Student: The target is a putative xylosidase from Streptomyces azureus: MPEGVIVDHALSETGEPSGLFTRVGGDQWEADFVVDPGEGAFTALRLDGGHCYRLHVAVSEVTAVARIGQVRSVLGSRPLPDSPITLRVRSTEPTWHGPDDIELGIGYGAGTDVLARLDGRYLSTEVAGGFTGRLVGMWTDSREVLVRRVRFAERRV

The starting design is a 90-residue minibinder: MRLLYLSAPDEVDIDIATAAERIRRYGSTTDAEEAVRALGVPLYDDDDVDPDGWRRVEIAFLTLENGNVVILKRNRRGRLLGVDVAIRER

Predicted complex (target, then binder):
Amino acid sequence: MPEGVIVDHALSETGEPSGLFTRVGGDQWEADFVVDPGEGAFTALRLDGGHCYRLHVAVSEVTAVARIGQVRSVLGSRPLPDSPITLRVRSTEPTWHGPDDIELGIGYGAGTDVLARLDGRYLSTEVAGGFTGRLVGMWTDSREVLVRRVRFAERRV
Amino acid sequence: MRLLYLSAPDEVDIDIATAAERIRRYGSTTDAEEAVRALGVPLYDDDDVDPDGWRRVEIAFLTLENGNVVILKRNRRGRLLGVDVAIRER
């Protein structure tokens, strides 16, 4: 009996990728998505389709990408690690006046191999417009992905 | 195939009797109850904040033979905080 759930490609009624998402707020938090195998997985902090900080597991690498409206930037990549892969998104204390800093990385036990760290203010309705709060989650491209575990941690500040 | 259950991280702490009843709503009660007992530890009422001030939740999935998925929420000590069953669409 396999442990985990298979997530497949899905779109919302507005054409945005859908999958496993939860709302996040102003508290510090960390989300892990443990995938095995992980090819095709996206894990992201997302405001909408044009505003997200994401990790993507491709055939040979994990890539961190930021989208801020029309600006798209590849922030870093790593060779594909051994499965299972822990894809981690963290909200940490801001280095400036923004609400938080967002880390995208690969989890290794208690440690994180951080691929990118960005100011979280760029994923806000002030920047993007609209009425949806920030979501942390995962989805897939055209492939099915086995998700073994989801871990979520939060701390009141 | 898609899961019908969508919002596992927001589940509140529940006891085993509540978990079993929730499982009955979504699938075969015998299979789901056995899965909960095989995976979970006894439920205890307490606050789930760790000594460092963080609340940690692990969400595990168990696919049953009939295709339904048991969704388990546990704290770091293994205490079962919640259970749901997702019926996989055909």
């Amino acid at each position: 009996m396999p442990e985990g759930v298979i997530v497949d490609h899905a779109l919302s009624e507005t054409g945005e990728p859908s999958g496993l998402f939860t709302r996040v707020g102003g508290d510090q938090w960390e989300a892990d998505f443990v995938v095995d195998p992980g090819e095709g997985a996206f894990t992201a902090l997302r405001l909408d389709g044009g505003h997200c900080y994401r990790l993507h597991v491709a055939v040979s690498e994990v890539t961190a990408v930021a989208r801020i409206g029309q600006v798209r930037s590849v922030l870093g990549s790593r060779p594909l690690p051994d499965s299972p892969i822990t894809l981690r998104v963290r909200s940490t204390e801001p280095t400036w006046h923004g609400p938080d800093d967002i880390e995208l990385g690969i989890g290794y036990g208690a440690g994180t191999d951080v691929l990118a760290r960005l100011d979280g203010r760029y994923l806000s309705t002030e920047v993007a417009g609209g009425f949806t709060g920030r979501l942390v989650g995962m989805w897939t491209d055209s492939r099915e992905v086995l998700v073994r575990r989801v871990r979520f941690a939060e701390r009141r500040v | 195939m898609r899961l019908l259950y969508l919002s596992a991280p927001d589940e509140v702490d529940i006891d085993i009797a509540t978990a079993a009843e929730r499982i009955r709503r979504y699938g075969s009660t015998t299979d789901a109850e056995e899965a909960v007992r095989a995976l979970g530890v006894p439920l205890y009422d307490d606050d789930d904040v760790d000594p460092d001030g963080w609340r940690r939740v692990e969400i595990a999935f168990l696919t049953l033979e009939n295709g339904n998925v048991v969704i388990l929420k546990r704290n770091r000590r293994g205490r079962l905080l919640g259970v749901d069953v997702a019926i996989r669409e055909r």

Where do they meet?

Tutor: The binder's third strand pairs with the target, making backbone hydrogen bonds from Arg55, Val57, Ile59 and Phe61 to target Glu154, Phe152, Val150 and Gly4, respectively. Binder Trp54 nestles beside target Trp29, and binder Glu58 forms salt bridges with target Arg149 and Arg151. All structures, gains, losses and neutral effects here are computed, not measured. Each round makes swaps in the template, the best binder so far.

Student: Round one is Leu62Glu, in the third strand, where the leucine grazes target Pro2. What happens?

Tutor: Predicted binding is stronger, and this becomes the template. The pose shifts, but Glu62 has no steady target partner, so its contacts don't explain the gain.

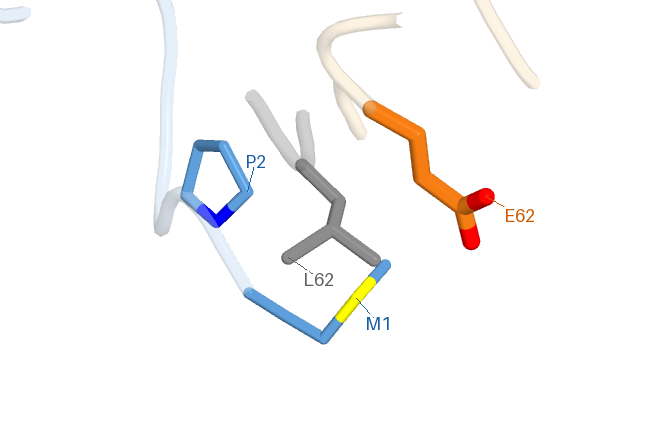
Leu62Glu near target Met1 and Pro2, with the old side chain gray, the new one orange and target residues blue. Each close-up shows one of several predicted models, with close polar atoms joined by dashes; the text goes by what most predictions agree on, which may be fewer bonds.

Student: What about Tyr44Phe, at a loop position with no stable target contact?

Tutor: Predicted affinity is about the same, so the template stays. In a shifted pose, Phe44 meets target Glu154 and Arg156, while binder Glu58 stops resting against target Arg151. These changes may offset each other.

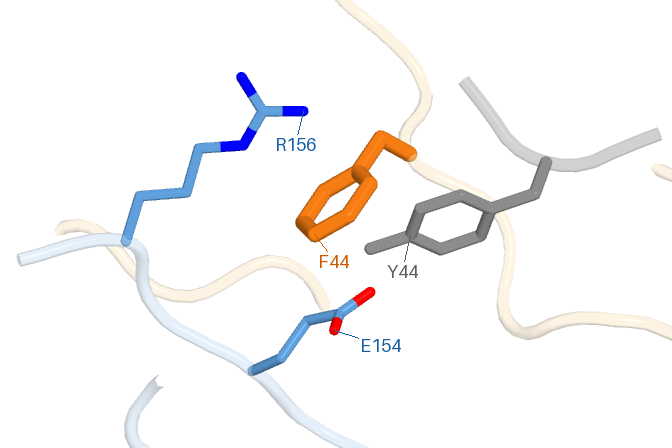
Tyr44Phe near target Glu154 and Arg156, with the old binder overlaid on the new pose.

Student: Next are Trp54Asn, Ile59Met and Thr63Val. The tryptophan lies against target Gln28, Trp29 and Ala153 through Arg155, the isoleucine pairs with target Val150, and the threonine brushes target Gly4.

Tutor: A large predicted loss follows, with no reliable pose. Removing tryptophan's broad ring is a plausible cause, but no swap is isolated.

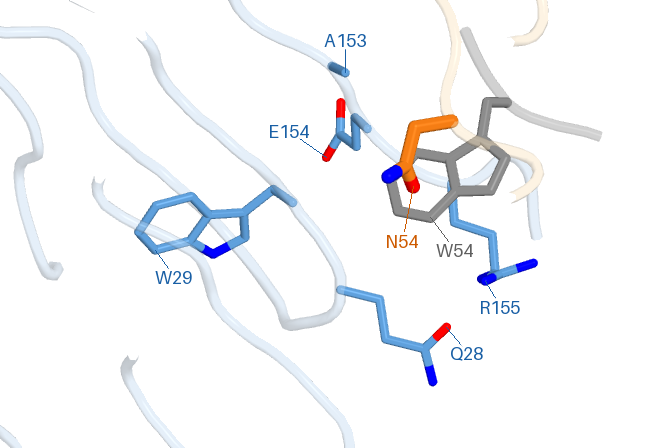
Trp54Asn with target Gln28, Trp29, Ala153, Glu154 and Arg155.

Student: And Glu11Asn, replacing a loop residue with no lasting hold on the target?

Tutor: It is predicted to weaken binding. The binder's placement becomes uncertain, and the contacts offer no explanation.

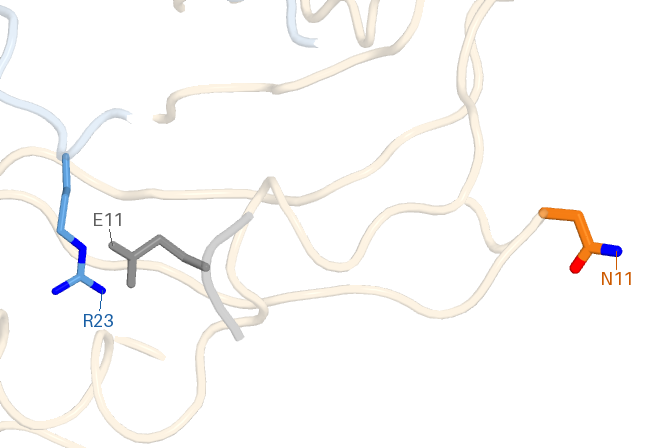
Glu11Asn near target Arg23, with the variant overlaid on the earlier pose.

Student: How do Gly53Asp and Arg56Trp fare? The loop glycine skims target Glu154 and Arg155, and the strand arginine leans on target Ala153.

Tutor: Predicted affinity falls sharply, and no dependable pose emerges. The loop may need glycine's flexibility, or tryptophan may crowd the paired strands.

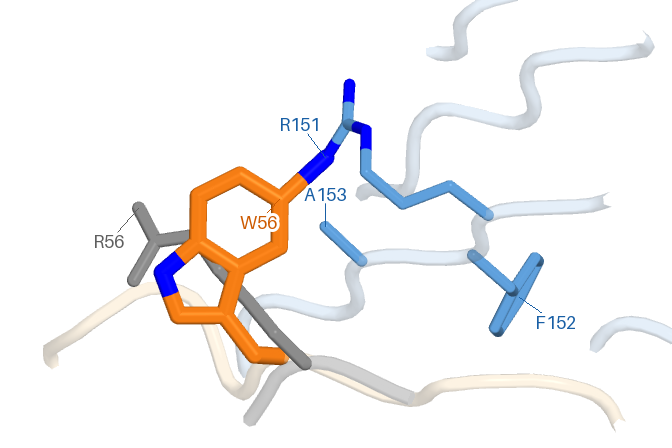
Arg56Trp with target Arg151, Phe152 and Ala153.

Student: Now Leu4Ala, Ile59Met and Ala60Glu. In the first strand, Leu4 lightly touches target Gly19 and Leu20. In the third, Ile59 pairs with target Val150 and Ala60 sits against target Arg149.

Tutor: The set is computed to be unfavorable, and its pose is unresolved. Glutamate near an arginine sounds attractive, but any benefit may be outweighed by disturbing two hydrophobic positions.

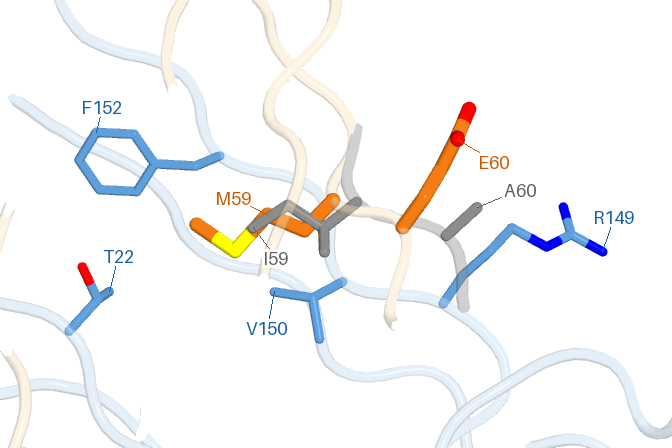
Ile59Met and Ala60Glu with target Thr22, Arg149, Val150 and Phe152.

Student: What of Leu3Glu, Val36Thr and Leu39His? Leu3, in the first strand, contacts target Leu20. The others, in the second helix and second strand, have no steady target partners.

Tutor: Predicted affinity rises, and all three enter the template. The pose shifts: Glu3 makes a backbone hydrogen bond to target Thr22, binder Tyr5 pairs with target Phe21, and binder Leu4 settles against target Leu20 and Phe21. This second stretch of strand pairing probably helps, though no single swap can take the credit.

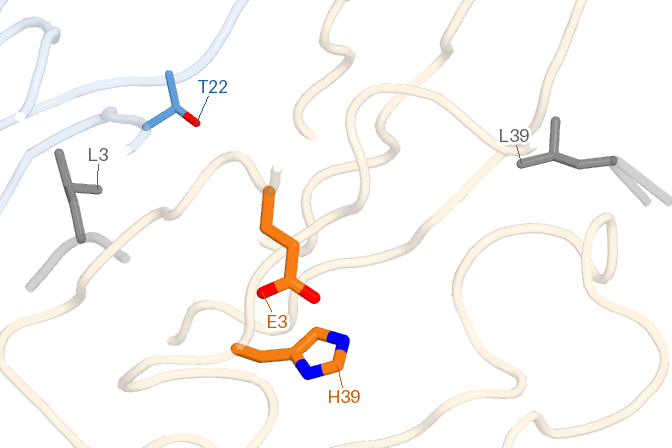
Leu3Glu and Leu39His near target Thr22, with the old binder overlaid on the new pose.

Student: Then come Ser7His, Phe61Trp, Arg88Met and Arg90His. Ser7 pairs with target Gly19. Phe61 pairs with target Gly4 and sits among target Val5, Leu20, Arg149 and Val150. In the binder's tail, Arg88 bonds to the backbone of target Ile6, while Arg90 has no regular partner.

Tutor: Predicted binding is much weaker. His7 keeps its pairing, but Trp61 loses the backbone bond and the contact with target Leu20. Neither new tail residue engages, and binder Glu58 loses its salt bridge to target Arg149. The larger ring may fit poorly, although the other swaps could matter too.

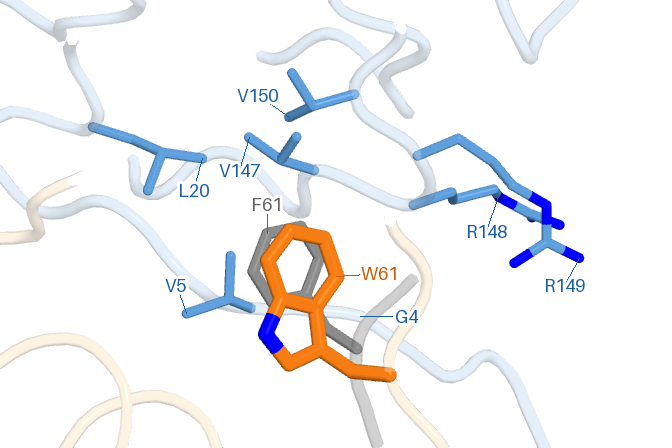
Phe61Trp among target Gly4, Val5, Leu20 and Val147 through Val150.

Student: Suppose Glu11Leu accompanies Tyr44Phe. The old loop residues now just reach target Glu13 and Glu154, respectively.

Tutor: The pair is computed to be favorable and is carried forward. Phe44 lies against target Phe152, Ala153 and Glu154, while Leu11 finds no stable partner. Binder Ser7 and Leu64 gain contacts with target Phe21 and Met1, respectively. Tyr44Phe alone is neutral in round two, so the difference may come from the changed template or from Leu11.

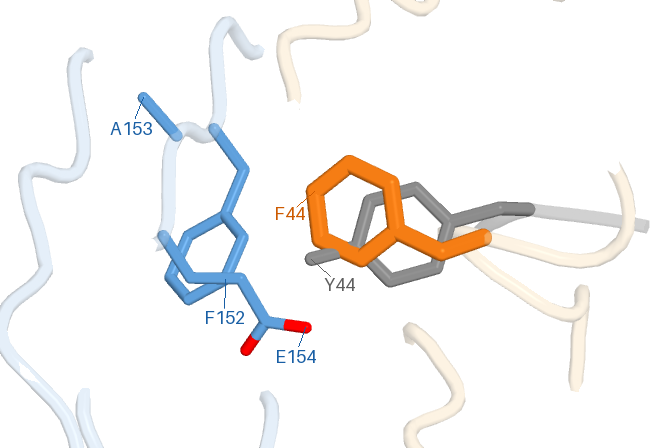
Tyr44Phe with target Phe152, Ala153 and Glu154.

Student: What about Ala60Ser with Gly82Ala? Ala60 grazes target Arg148 and Arg149, and Gly82, in the fifth strand, makes no consistent target contact.

Tutor: That is a predicted loss. Ser60 rests on target Arg149, but the pose moves. Binder Arg2 loses its hydrogen bond to target Arg23 and its salt bridge to target Glu154, and binder Glu3 loses its bond to target Thr22. Loosening this end probably costs more than the serine offers.

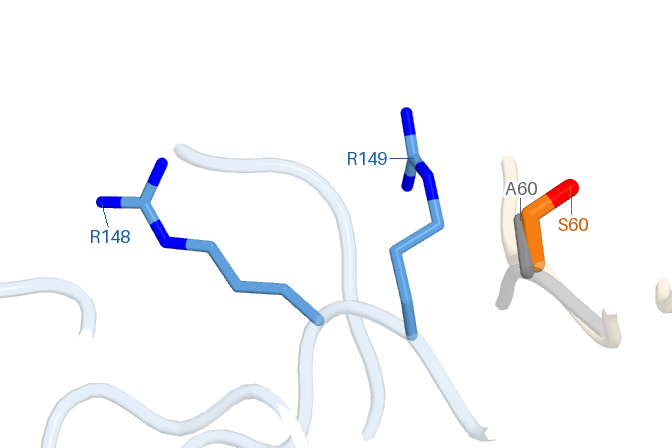
Ala60Ser beside target Arg148 and Arg149.

Student: And Ile71Leu alone, in the fourth strand, with no steady target contact?

Tutor: It is predicted to weaken binding greatly. Leu71 doesn't engage the target either, yet the pose shifts and the same bonds from binder Arg2 and Glu3 vanish, though binder Ile59 gains packing with target Val150. Moving the side chain's branch point may alter how the binder's sheet is supported.

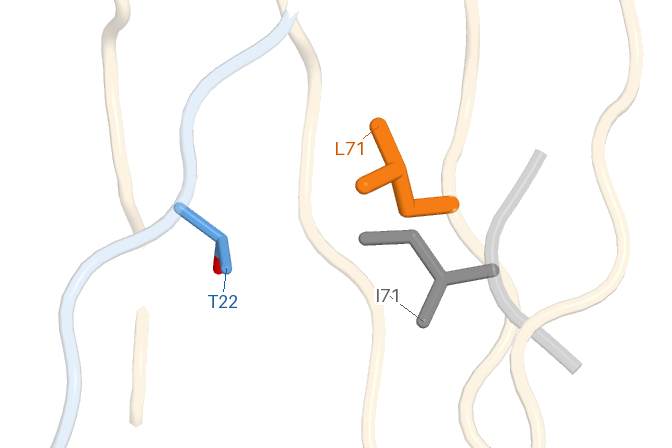
Ile71Leu and target Thr22, with the old binder overlaid on the new pose.

Student: Leu11Phe and Ser28Val both replace loop residues without firm target contacts. What follows?

Tutor: Predicted affinity falls. Neither new residue engages, and the binder repositions. Its Glu3, Leu6 and Ile59 gain contacts with target Ser18, Phe152 and Val150, respectively, but those bonds from its Arg2 and Glu3 disappear again. The added packing apparently cannot replace them.

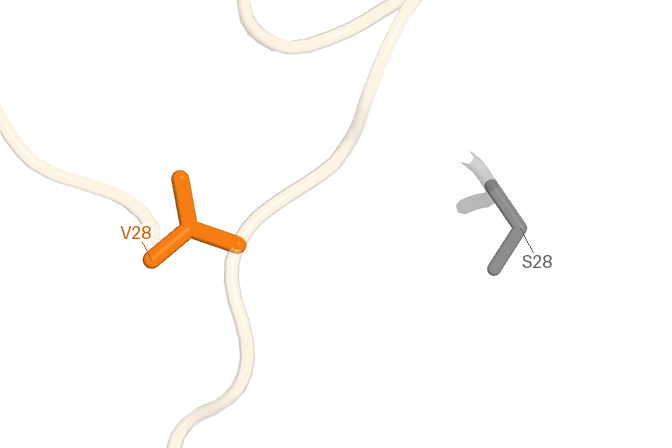
Ser28Val, with the old binder overlaid on the new pose and no target residue near enough to draw.

Student: Consider Arg55Tyr, Val57Met, Phe61His and Glu62Phe, along the third strand. The first three positions pair with target Glu154, Phe152 and Gly4. Arg55 also makes a salt bridge to that glutamate, and Glu62 touches target Met1.

Tutor: Together they are computed to be highly unfavorable, with no trustworthy pose. Possible causes include removing the salt bridge and putting polar histidine among target Val5, Leu20 and Val150.

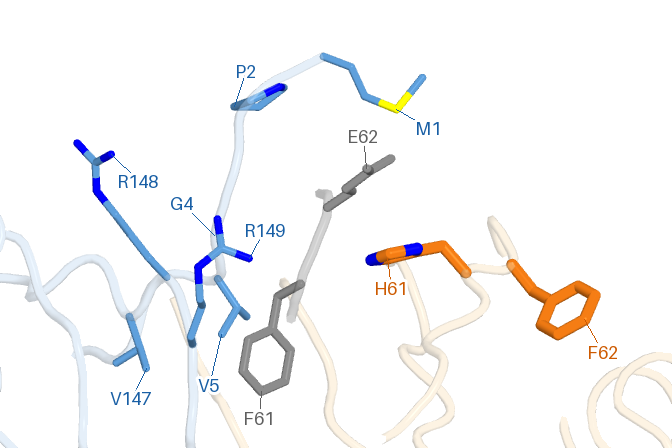
Phe61His and Glu62Phe overlaid on the earlier pose, near target Met1, Pro2, Gly4, Val5 and Val147 through Arg149.

Student: How about Leu43Phe, Arg56Tyr and Val57Leu? The loop leucine contacts target Thr22 and Phe152, Arg56 rests on target Ala153, and Val57 pairs with target Phe152.

Tutor: Predicted binding is weaker. Tyr56 keeps its contact, and Leu57 adds packing to its pairing, but Phe43 disengages. Binder Arg2, Thr63 and Leu64 lose links to target Arg23, Pro2 and Met1, respectively. These losses seem to outweigh new contacts from binder Asp52 and Ile59.

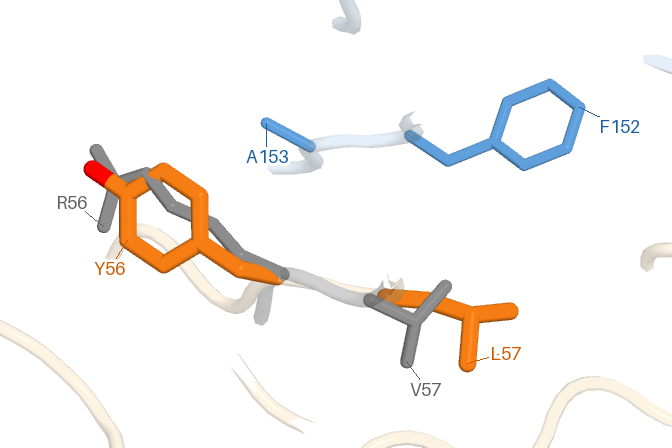
Val57Leu and Arg56Tyr with target Phe152 and Ala153.

Student: Next are Met1Val, Ala8Gly, Ala60Ser and Glu89Arg. Ala8, in a loop, skims target Ser18, and Ala60 skims target Arg148 and Arg149. The other two, at the chain's ends, have no steady partners.

Tutor: This brings a predicted gain, and all four join the template. Their own contacts hardly change, but binder Ser7 adds a hydrogen bond to the backbone of target Gly19, perhaps helped by the flexible glycine next door. The gain comes despite binder Thr63 unpairing from target Pro2 and binder Glu33 approaching the like-charged target Glu13. Ala60Ser appears in both a losing and a winning set, so its own effect is unclear.

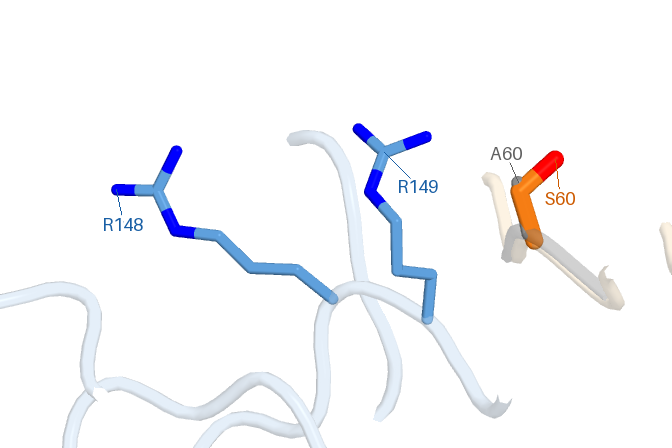
Ala60Ser with target Arg148 and Arg149.

Student: What of Arg2His, Glu3Val, Gly27Glu and Ser28Asp? Arg2 lies against target Thr22 and Phe152 and bonds to target Arg23 and Glu154. Glu3 bonds to target Thr22, while loop residues 27 and 28 have no settled contacts.

Tutor: Predicted affinity falls steeply. Val3 keeps the backbone bond, and the new acids stay unengaged. His2 retains target Arg23 and Phe152, but leaves target Thr22 and trades the salt bridge for a hydrogen bond. Binder Leu4 loses target Val150, and binder Ser7 loses its extra bond. Arginine's reach and charge may matter, though that swap isn't isolated.

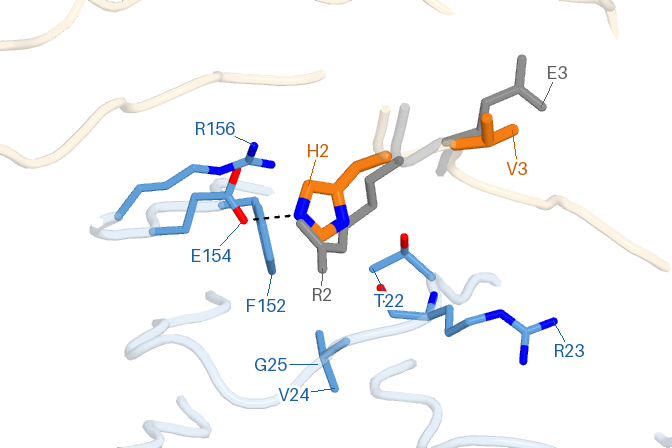
Arg2His and Glu3Val with target Thr22 through Gly25, Phe152, Glu154 and Arg156.

Student: And Glu3Asp, Glu34Asp and Ser60Pro? Glu3 bonds to target Thr22, Glu34 in the second helix touches the like-charged target Glu16, and Ser60 brushes target Arg148 and Arg149.

Tutor: The predicted loss is large, and the binder can't be placed with confidence. Proline is a reasonable suspect, since it lacks a backbone NH and tends to disrupt strands, but the shorter acids may contribute.

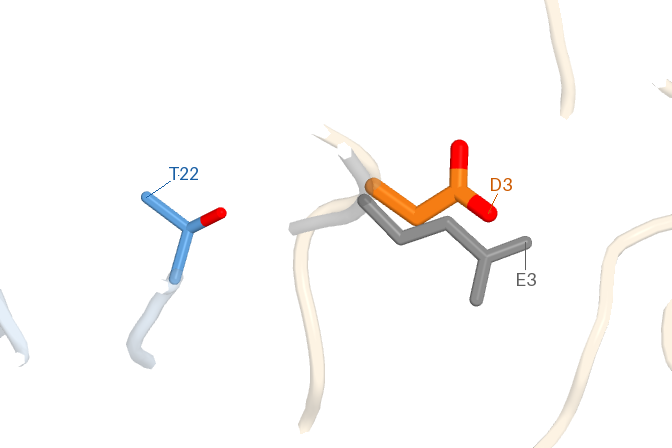
Glu3Asp beside target Thr22.

Student: Now Glu34Leu, Asp52Ile, Glu58Asp and Ser60Leu. Glu34 and Ser60 sit as before, the loop residue Asp52 grazes target Arg155, and Glu58 forms salt bridges with target Arg149 and Arg151.

Tutor: These are predicted to weaken binding. Leu34 reaches target Phe21, Ile52 brushes target Arg156, Leu60 meets target Arg149, and new backbone bonds form nearby. However, the shorter Asp58 loses the salt bridge to target Arg151, and binder Ser7 loses its extra bond to target Gly19, which may tip the balance.

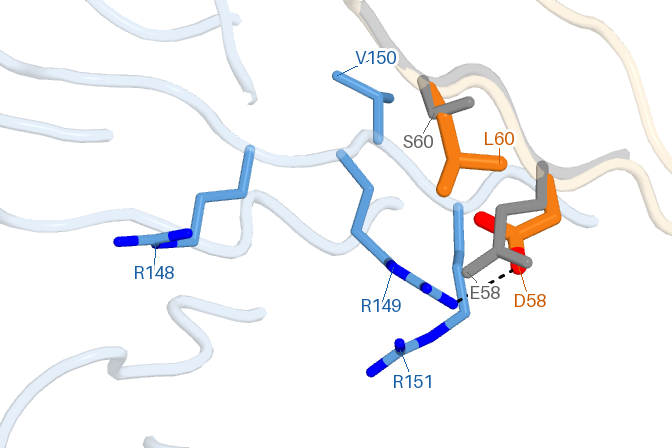
Glu58Asp and Ser60Leu with target Arg148 through Arg151.

Student: Which design is best overall?

Tutor: The template from round fifteen, whose predicted binding is far stronger than the starting design's. It carries Met1Val, Leu3Glu, Ala8Gly, Glu11Leu, Val36Thr, Leu39His, Tyr44Phe, Ala60Ser, Leu62Glu and Glu89Arg, and its interface is modelled with confidence.

Its sequence is: VRELYLSGPDLVDIDIATAAERIRRYGSTTDAEEATRAHGVPLFDDDDVDPDGWRRVEISFETLENGNVVILKRNRRGRLLGVDVAIRRR

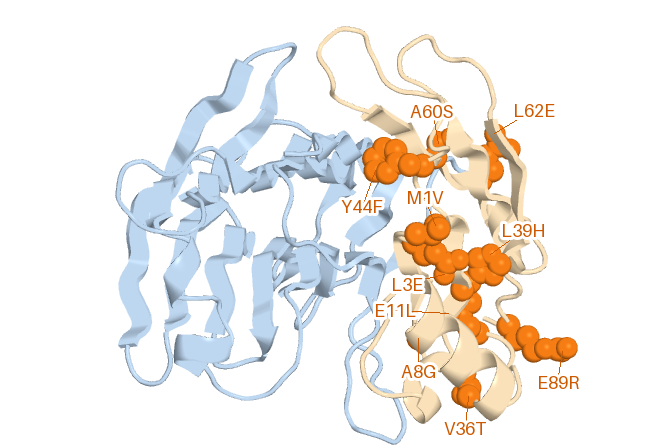
The final complex, with the target pale blue, the binder pale orange and side chains that differ from the start as orange spheres.

Student: So what does this target want from a binder?

Tutor: The predictions favor two stretches of backbone bonding: binder positions 3 to 7 along target Gly19 to Thr22, and positions 55 to 61 along target Val150 to Glu154 and Gly4. Around them, they favor hydrophobic binder side chains: Leu4 and Phe61 against target Leu20 and Val150, Leu43 and Phe44 against target Phe152, and Trp54 beside target Trp29. Long, charged side chains complete the fit, with binder Arg2 and Arg55 reaching target Glu154, and binder Glu58 reaching target Arg149 and Arg151.

They disfavor sets that shorten those charged residues, replace binder Trp54 or Phe61, or put proline in the pairing strand, though grouped swaps leave individual blame uncertain. They also favor keeping binder Ile71, where even a conservative swap without steady target contact brings a large predicted loss.